# Substitutions in a nanobody against an Hsp90 activator homologue

The target is the Activator of Hsp90 ATPase homologue 1/2-like C-terminal domain-containing protein from the Terrabacteria group.

Target sequence: MKLDVAFEELLPRPIEAVWAELTDKSAISACLMATDDFKPTIGCRFRMKPLSPLSTEGWVDAEVLELEPPRRMVWSWSVDDRNPPSKVTFMLARNGEGTRLRLRHVGEFDPEVAGMFRDGWPGRIAALVEVITRAEGNA

Starting nanobody, numbered sequentially along the chain: QVQLQESGGGLVQAGGSLRLSCVASGRTSGLSVMVWFRQAPGKERKFVAAIGTKVTRYAESVKGRFTISRDNAKNTVHLQMNSLKPEDTAVYYCHSVDVRLGEHYWGKGTQVTVSS

Folding the sequences together gives this model.
């Protein structure tokens, strides 16, 4: 089954501030999946694990494929040997004093796996927006 | 530590309504994103709805039927579930994120059973 999910968010922070949060290991762990070894460097390979201790989801193996600060980052996203690697793309553009964030996850998966990612992204996006906007106010 | 406690589950006939509540206690000052998940027997846990300070999100299967809301003064999140269907039968879990610390908390769940 083909997965192609896309989100667009208008954020009230400058693009450089949004980029700093988006490429921060702690922010990724807070909103996407837990990781100890992410670095915003092309070719960085890192692992992510489910945030819920009750989850039966396996690890995600990822690699930074593209990086153009402060506007573009692309990861490969691999869940197992039976599903081909997918891509997650983060795009930022200036929008007045703020930033337009686009996120897109494209790949081919078994139907249940595709549904799991489609269903998981809305919560992750809500957390990502919260992380990015928290520094605007006092913590 | 933060503890989350869900309530409001039960047995309801198809077409009926329930209102779930999730109360956070403990060190709650950093909790800014609250999420409902559900898990049907033998299935993976699935997203239902999320609420942050400026954003709400819904799973496609519940849009128009479910409404998430929060009362920050009481550290409580609600999920109003209308037009319930048998496929909504699941244990509903509350999930909270302290985005400042990168910490995640889960409740123990509340059972919702929708009979046809």

All structures and outcomes here are computed, not measured.

## Trial 1: G52Q

Does G52Q in CDR2 affect how the nanobody binds?

Prediction: It seems to, as modelled binding weakens. Binder Gly52 grazes target Glu130, and the variant has no reliable pose, perhaps because a side chain lacks room here. The starting sequence remains the working design.

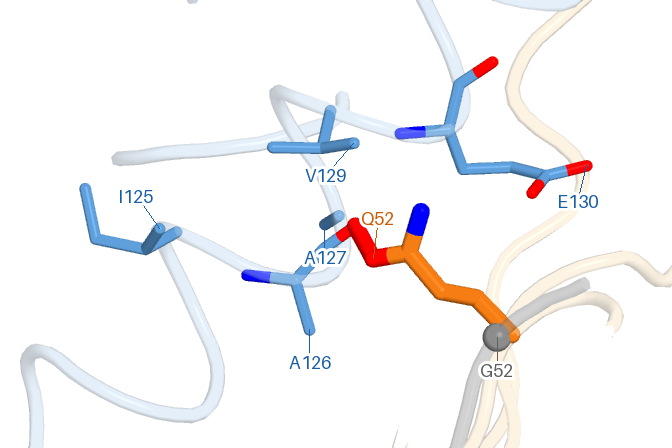
G52Q near target Ala126 and Glu130, with the old residue gray, the new one orange and target residues blue. These views use one predicted model apiece and draw its polar contacts as dashes; some don't hold up in repeat predictions, and the text doesn't count them.

## Trial 2: K54N and V99A

Is it true that the K54N and V99A variant binds more poorly than the working design?

Prediction: No, expected binding is comparable, and neither substitution is kept. CDR2's Lys54 only brushes target Pro12 and Glu136, while CDR3's Val99 rests against target Glu130 and Val131. The variant's placement is uncertain, so contacts cannot explain the tolerance.

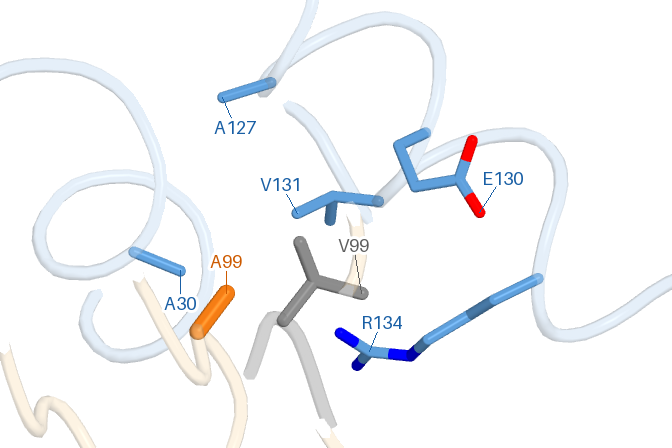
V99A, overlaid on the earlier pose, near target Glu130 and Val131.

## Trial 3: V33N

How would V33N in CDR1 change engagement with the target?

Prediction: It weakens computed engagement and is dropped. Binder Val33 leans on target Glu130, whereas asparagine yields no dependable pose. The two are similar in size, so added polarity may be the cost.

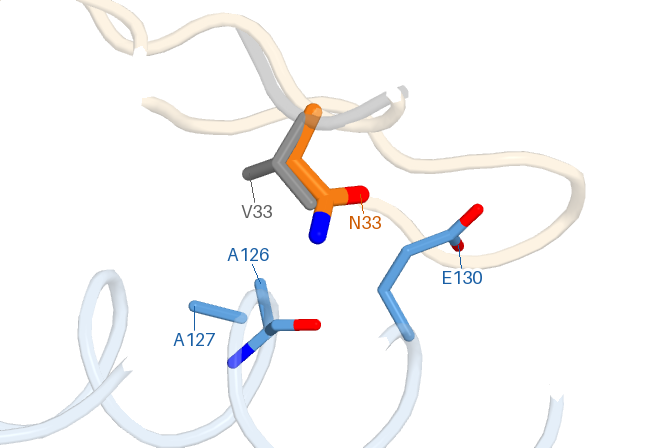
V33N, overlaid on the earlier pose, near target Ala126, Ala127 and Glu130.

## Trial 4: S32R and V33F

True or false: S32R with V33F makes the nanobody a weaker binder.

Prediction: False; modelled binding barely shifts, and the working design stands. In CDR1, Phe33 adds contact with target Ala126 and Ala127, but Arg32 loses serine's hydrogen bond to target Glu130. Gains and losses may cancel.

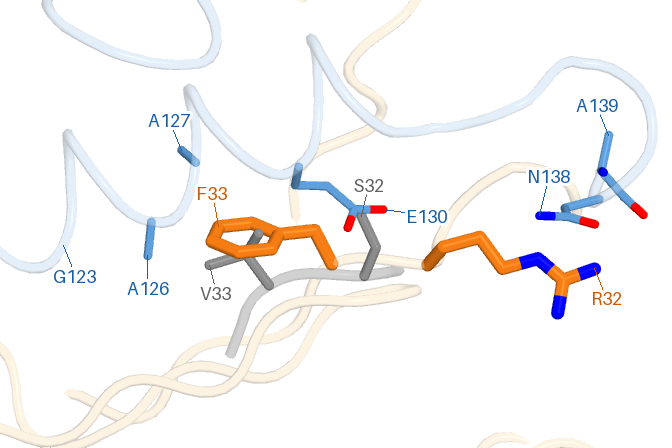
S32R and V33F near target Ala126, Ala127 and Glu130.

## Trial 5: T53A

With T53A, does the nanobody become less sticky toward the target?

Prediction: Yes, it is expected to be less sticky, so threonine stays. CDR2's Thr53 hydrogen-bonds to target Glu130 through both backbone and side chain. Alanine lacks the hydroxyl, which may explain why no clear pose emerges.

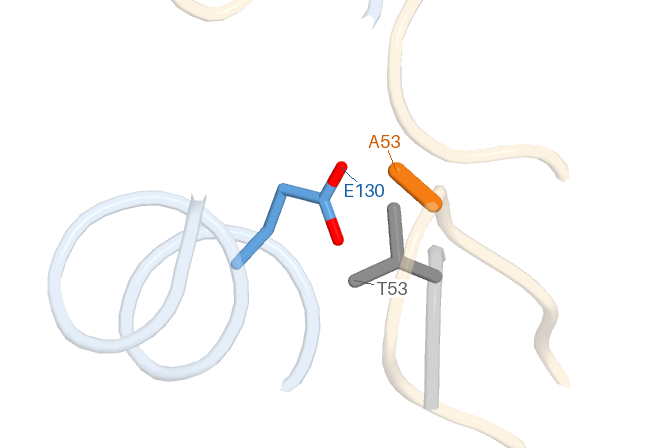
T53A beside target Glu130.

## Trial 6: G102F

Does G102F in CDR3 affect binding?

Prediction: It doesn't appear to in the model, and it is not kept. Binder Gly102 skims target Ala30, while phenylalanine lies against target Ser26, Ala27 and Ala30. There seems to be room, but filling it brings no evident benefit.

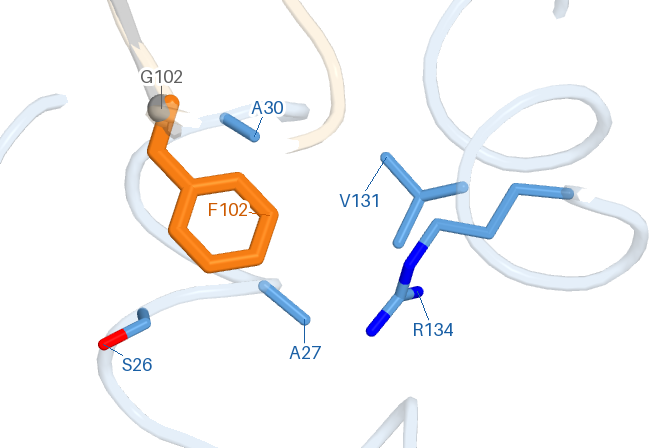
G102F near target Ser26, Ala27 and Ala30.

## Trial 7: G52D and T53R

Is it true that the G52D and T53R variant binds more poorly than the working design?

Prediction: Yes, computed binding is weaker, and both are discarded. The variant has no trustworthy pose. Aspartate at binder position 52 could repel target Glu130, and arginine removes the threonine hydroxyl that bonds to it; either could be responsible.

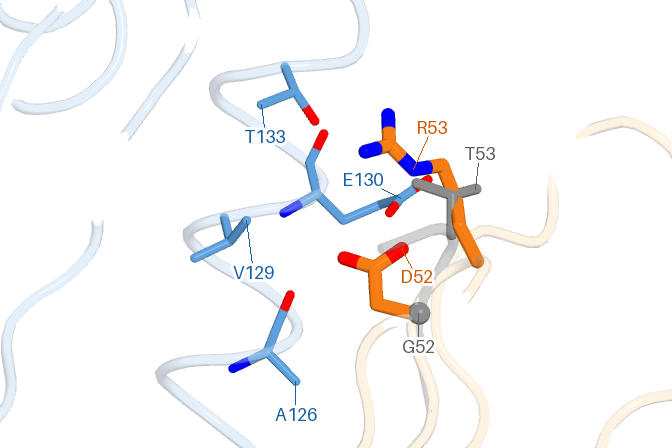
G52D and T53R, overlaid on the earlier pose, near target Val129 and Glu130.

## Trial 8: V33K and R100Q

How would V33K with R100Q change engagement?

Prediction: The pair weakens modelled engagement and is set aside. Binder Val33 touches target Glu130, and CDR3's Arg100 touches target Ala139, but their replacements cannot be placed reliably. Lysine may be too polar for position 33, though its effect is not isolated.

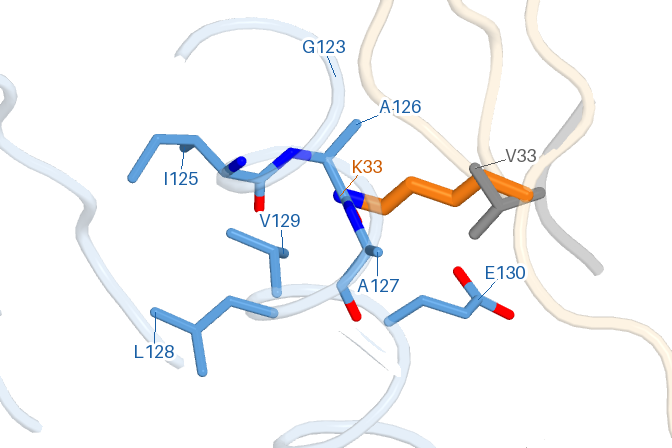
V33K, overlaid on the earlier pose, near target Ala126, Ala127 and Glu130.

## Trial 9: T53K

True or false: T53K makes the nanobody a weaker binder.

Prediction: True, it is expected to be weaker, and Thr53 stays in the binder. Although lysine complements the charge of target Glu130, no convincing pose results. Threonine's short-range hydrogen bonding probably matters more than charge.

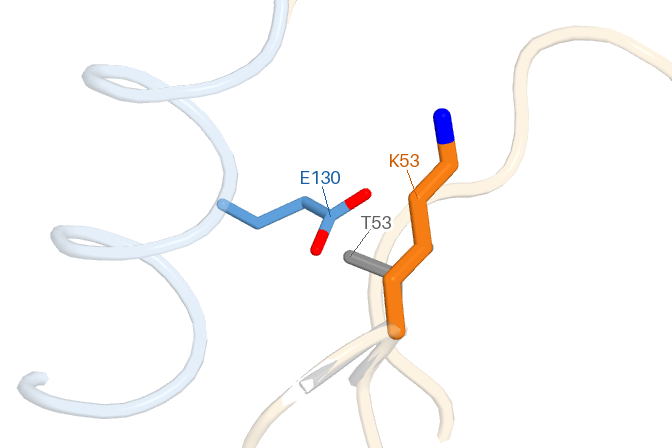
T53K, overlaid on the earlier pose, beside target Glu130.

## Trial 10: E103A and H104D

With E103A and H104D in CDR3, does the nanobody become less sticky?

Prediction: No, it is modelled as far stickier, and both enter the working design. Binder Glu103 has no steady contact, while His104 hydrogen-bonds to the backbone of target Ser29 and Ala30 and touches target Leu51. Both replacements merely brush target Met33, but the binder's framework Phe47 gains a backbone hydrogen bond to target Asp119. The nanobody may sit differently, though these contacts do not explain so large a gain.

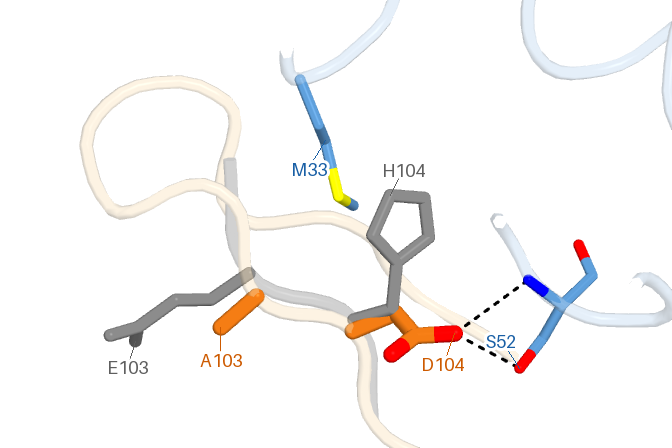
E103A and H104D near target Met33 and Ser52, with the old binder overlaid on the new pose.

## Trial 11: G102R

Does G102R affect how the nanobody binds?

Prediction: It seems to, as computed binding improves, and arginine is carried forward. Binder Gly102 now only grazes target Met33, whereas Arg102 rests on target Ser26 and Ala30 and hydrogen-bonds to the serine. That bond may supply what phenylalanine could not, although the working design has also changed since that trial.

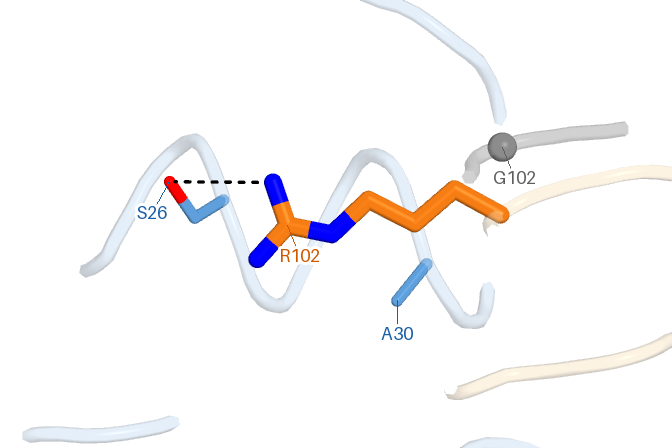
G102R near target Ser26 and Ala30, with the old binder overlaid on the new pose.

## Trial 12: G52Q and T53E

Is it true that the G52Q and T53E variant binds more poorly than the working design?

Prediction: Yes, expected binding is far poorer, and neither is kept. No credible pose is found. Binder Gln52 is already unfavorable alone in the starting design, and Glu53 probably compounds this by replacing a hydrogen-bond partner of target Glu130 with a like charge.

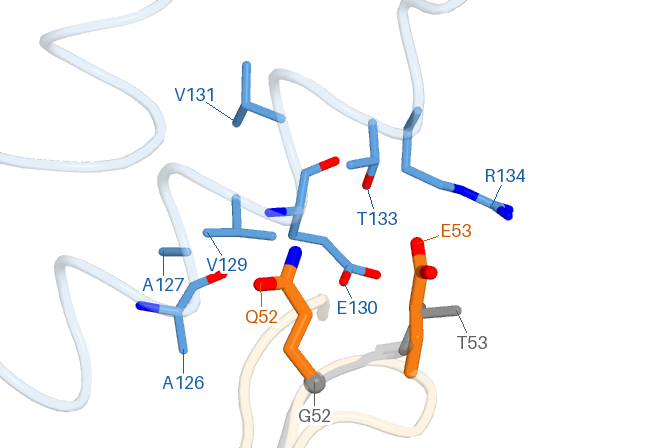
G52Q and T53E, overlaid on the earlier pose, near target Val129, Glu130 and Thr133.

## Trial 13: V33R and V97L

How would V33R with V97L change engagement?

Prediction: The pair greatly weakens modelled engagement and is rejected. Binder Val33 now sits against target Ala126 and Ala127, and CDR3's Val97 against target Arg124 and Ala127. The variant's pose is unresolved. A long, charged arginine plausibly fits badly against two alanines, but leucine may contribute too.

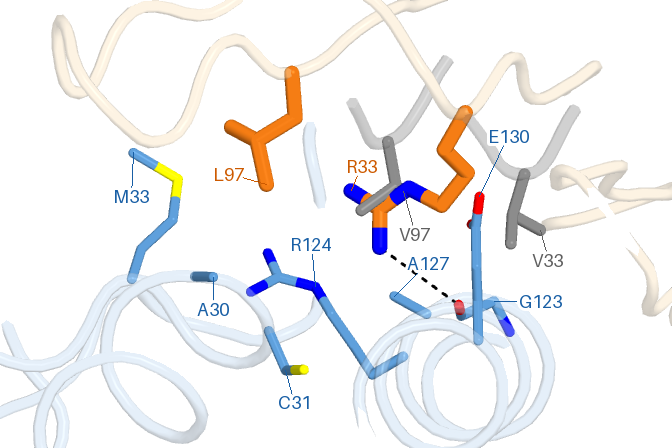
V33R and V97L near target Arg124, Ala127 and Glu130.

## Trial 14: R57Y

True or false: R57Y in CDR2 makes the nanobody a weaker binder.

Prediction: False, it is computed to be stronger, and tyrosine joins the working design. Binder Arg57 forms a salt bridge with target Glu9 and touches target Pro122. Tyr57 hydrogen-bonds to the same glutamate and spreads over target Phe7, Pro122, Ile125 and Ala126. Binder Lys54 and Val55 also gain contacts. Covering this nonpolar patch likely outweighs the lost salt bridge.

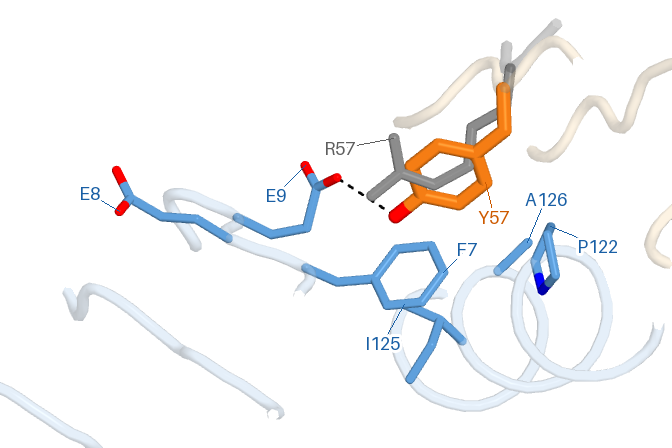
R57Y near target Phe7, Glu9, Pro122, Ile125 and Ala126.

## Trial 15: V33A and V97I

With V33A and V97I, does the nanobody become less sticky?

Prediction: No, it is expected to be stickier, and both are kept. Binder Ala33 retains valine's contacts with target Ala126 and Ala127. Binder Val97 by now only skims target Arg124 and Ala127, whereas Ile97 settles against both and against target Gly123. Shrinking one side chain while enlarging the other may fit this helix better, but neither can be credited alone.

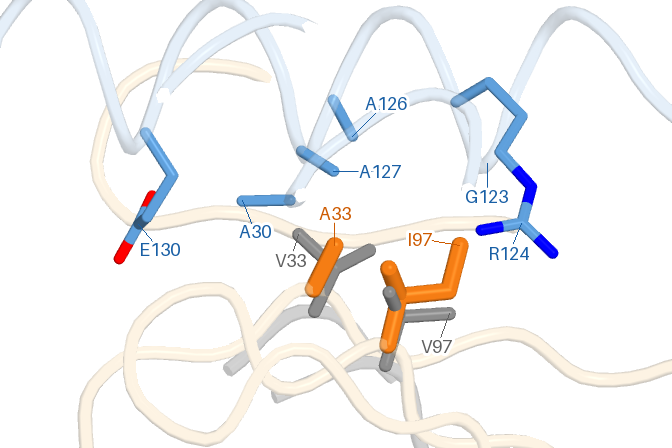
V33A and V97I near target Gly123, Arg124, Ala126 and Ala127.

## Trial 16: V99I and D104V

Do V99I and D104V together affect binding?

Prediction: They seem to, as modelled binding weakens sharply, and both are dropped. Binder Ile99 keeps valine's contact with target Val131 but trades target Ala127 for Ala30. Binder Asp104 now forms a salt bridge with target Arg124, while Val104 only grazes target Met33. The missing bridge is a likely cause, though it is not isolated, and binder Thr53 also loses its backbone hydrogen bond to target Glu130.

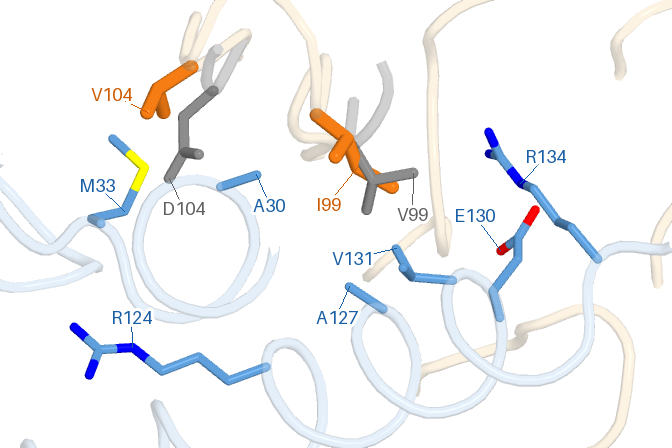
V99I and D104V near target Ala30, Met33, Arg124 and Val131.

## Which design comes out best?

The design from trial 15 carries V33A, R57Y, V97I, G102R, E103A and H104D. It is predicted to bind far better than the start, with a confidently modelled interface.

Final sequence: QVQLQESGGGLVQAGGSLRLSCVASGRTSGLSAMVWFRQAPGKERKFVAAIGTKVTYYAESVKGRFTISRDNAKNTVHLQMNSLKPEDTAVYYCHSIDVRLRADYWGKGTQVTVSS

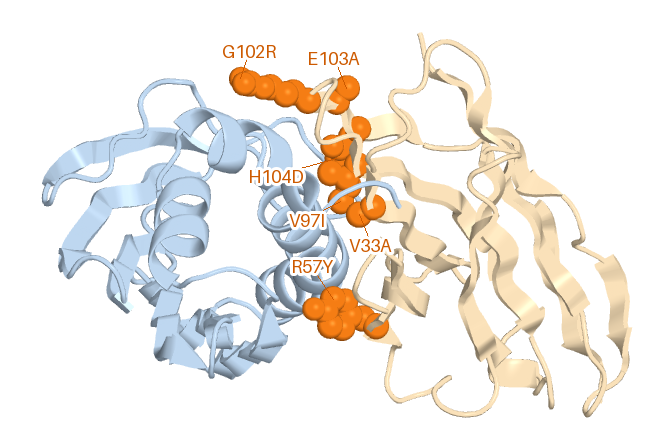
The final complex, with the target pale blue, the binder pale orange and the substituted side chains as orange spheres.

## What does this target want from a binder?

The predictions favor a close fit along the target helix from Pro122 to Arg134. In CDR2, they favor glycine at 52, threonine at 53 to hydrogen-bond with target Glu130, and tyrosine at 57 to cover nonpolar surface while bonding to target Glu9. Binder positions 33 and 97 suit nonpolar side chains, with alanine and isoleucine the best pair tried.

In CDR3, the predictions favor arginine at 102, reaching target Ser26, and aspartate at 104, introduced alongside Ala103 and ultimately paired with target Arg124. Binder framework residues Phe37, Arg45, Phe47 and Trp106 also make contact, but are untested.

The predictions argue against glutamine or aspartate at binder position 52, replacing Thr53, and polar or charged residues at 33. Removing the acid at 104 also looks costly, though this warning, like those about charges at 33 and 52, rests on paired substitutions.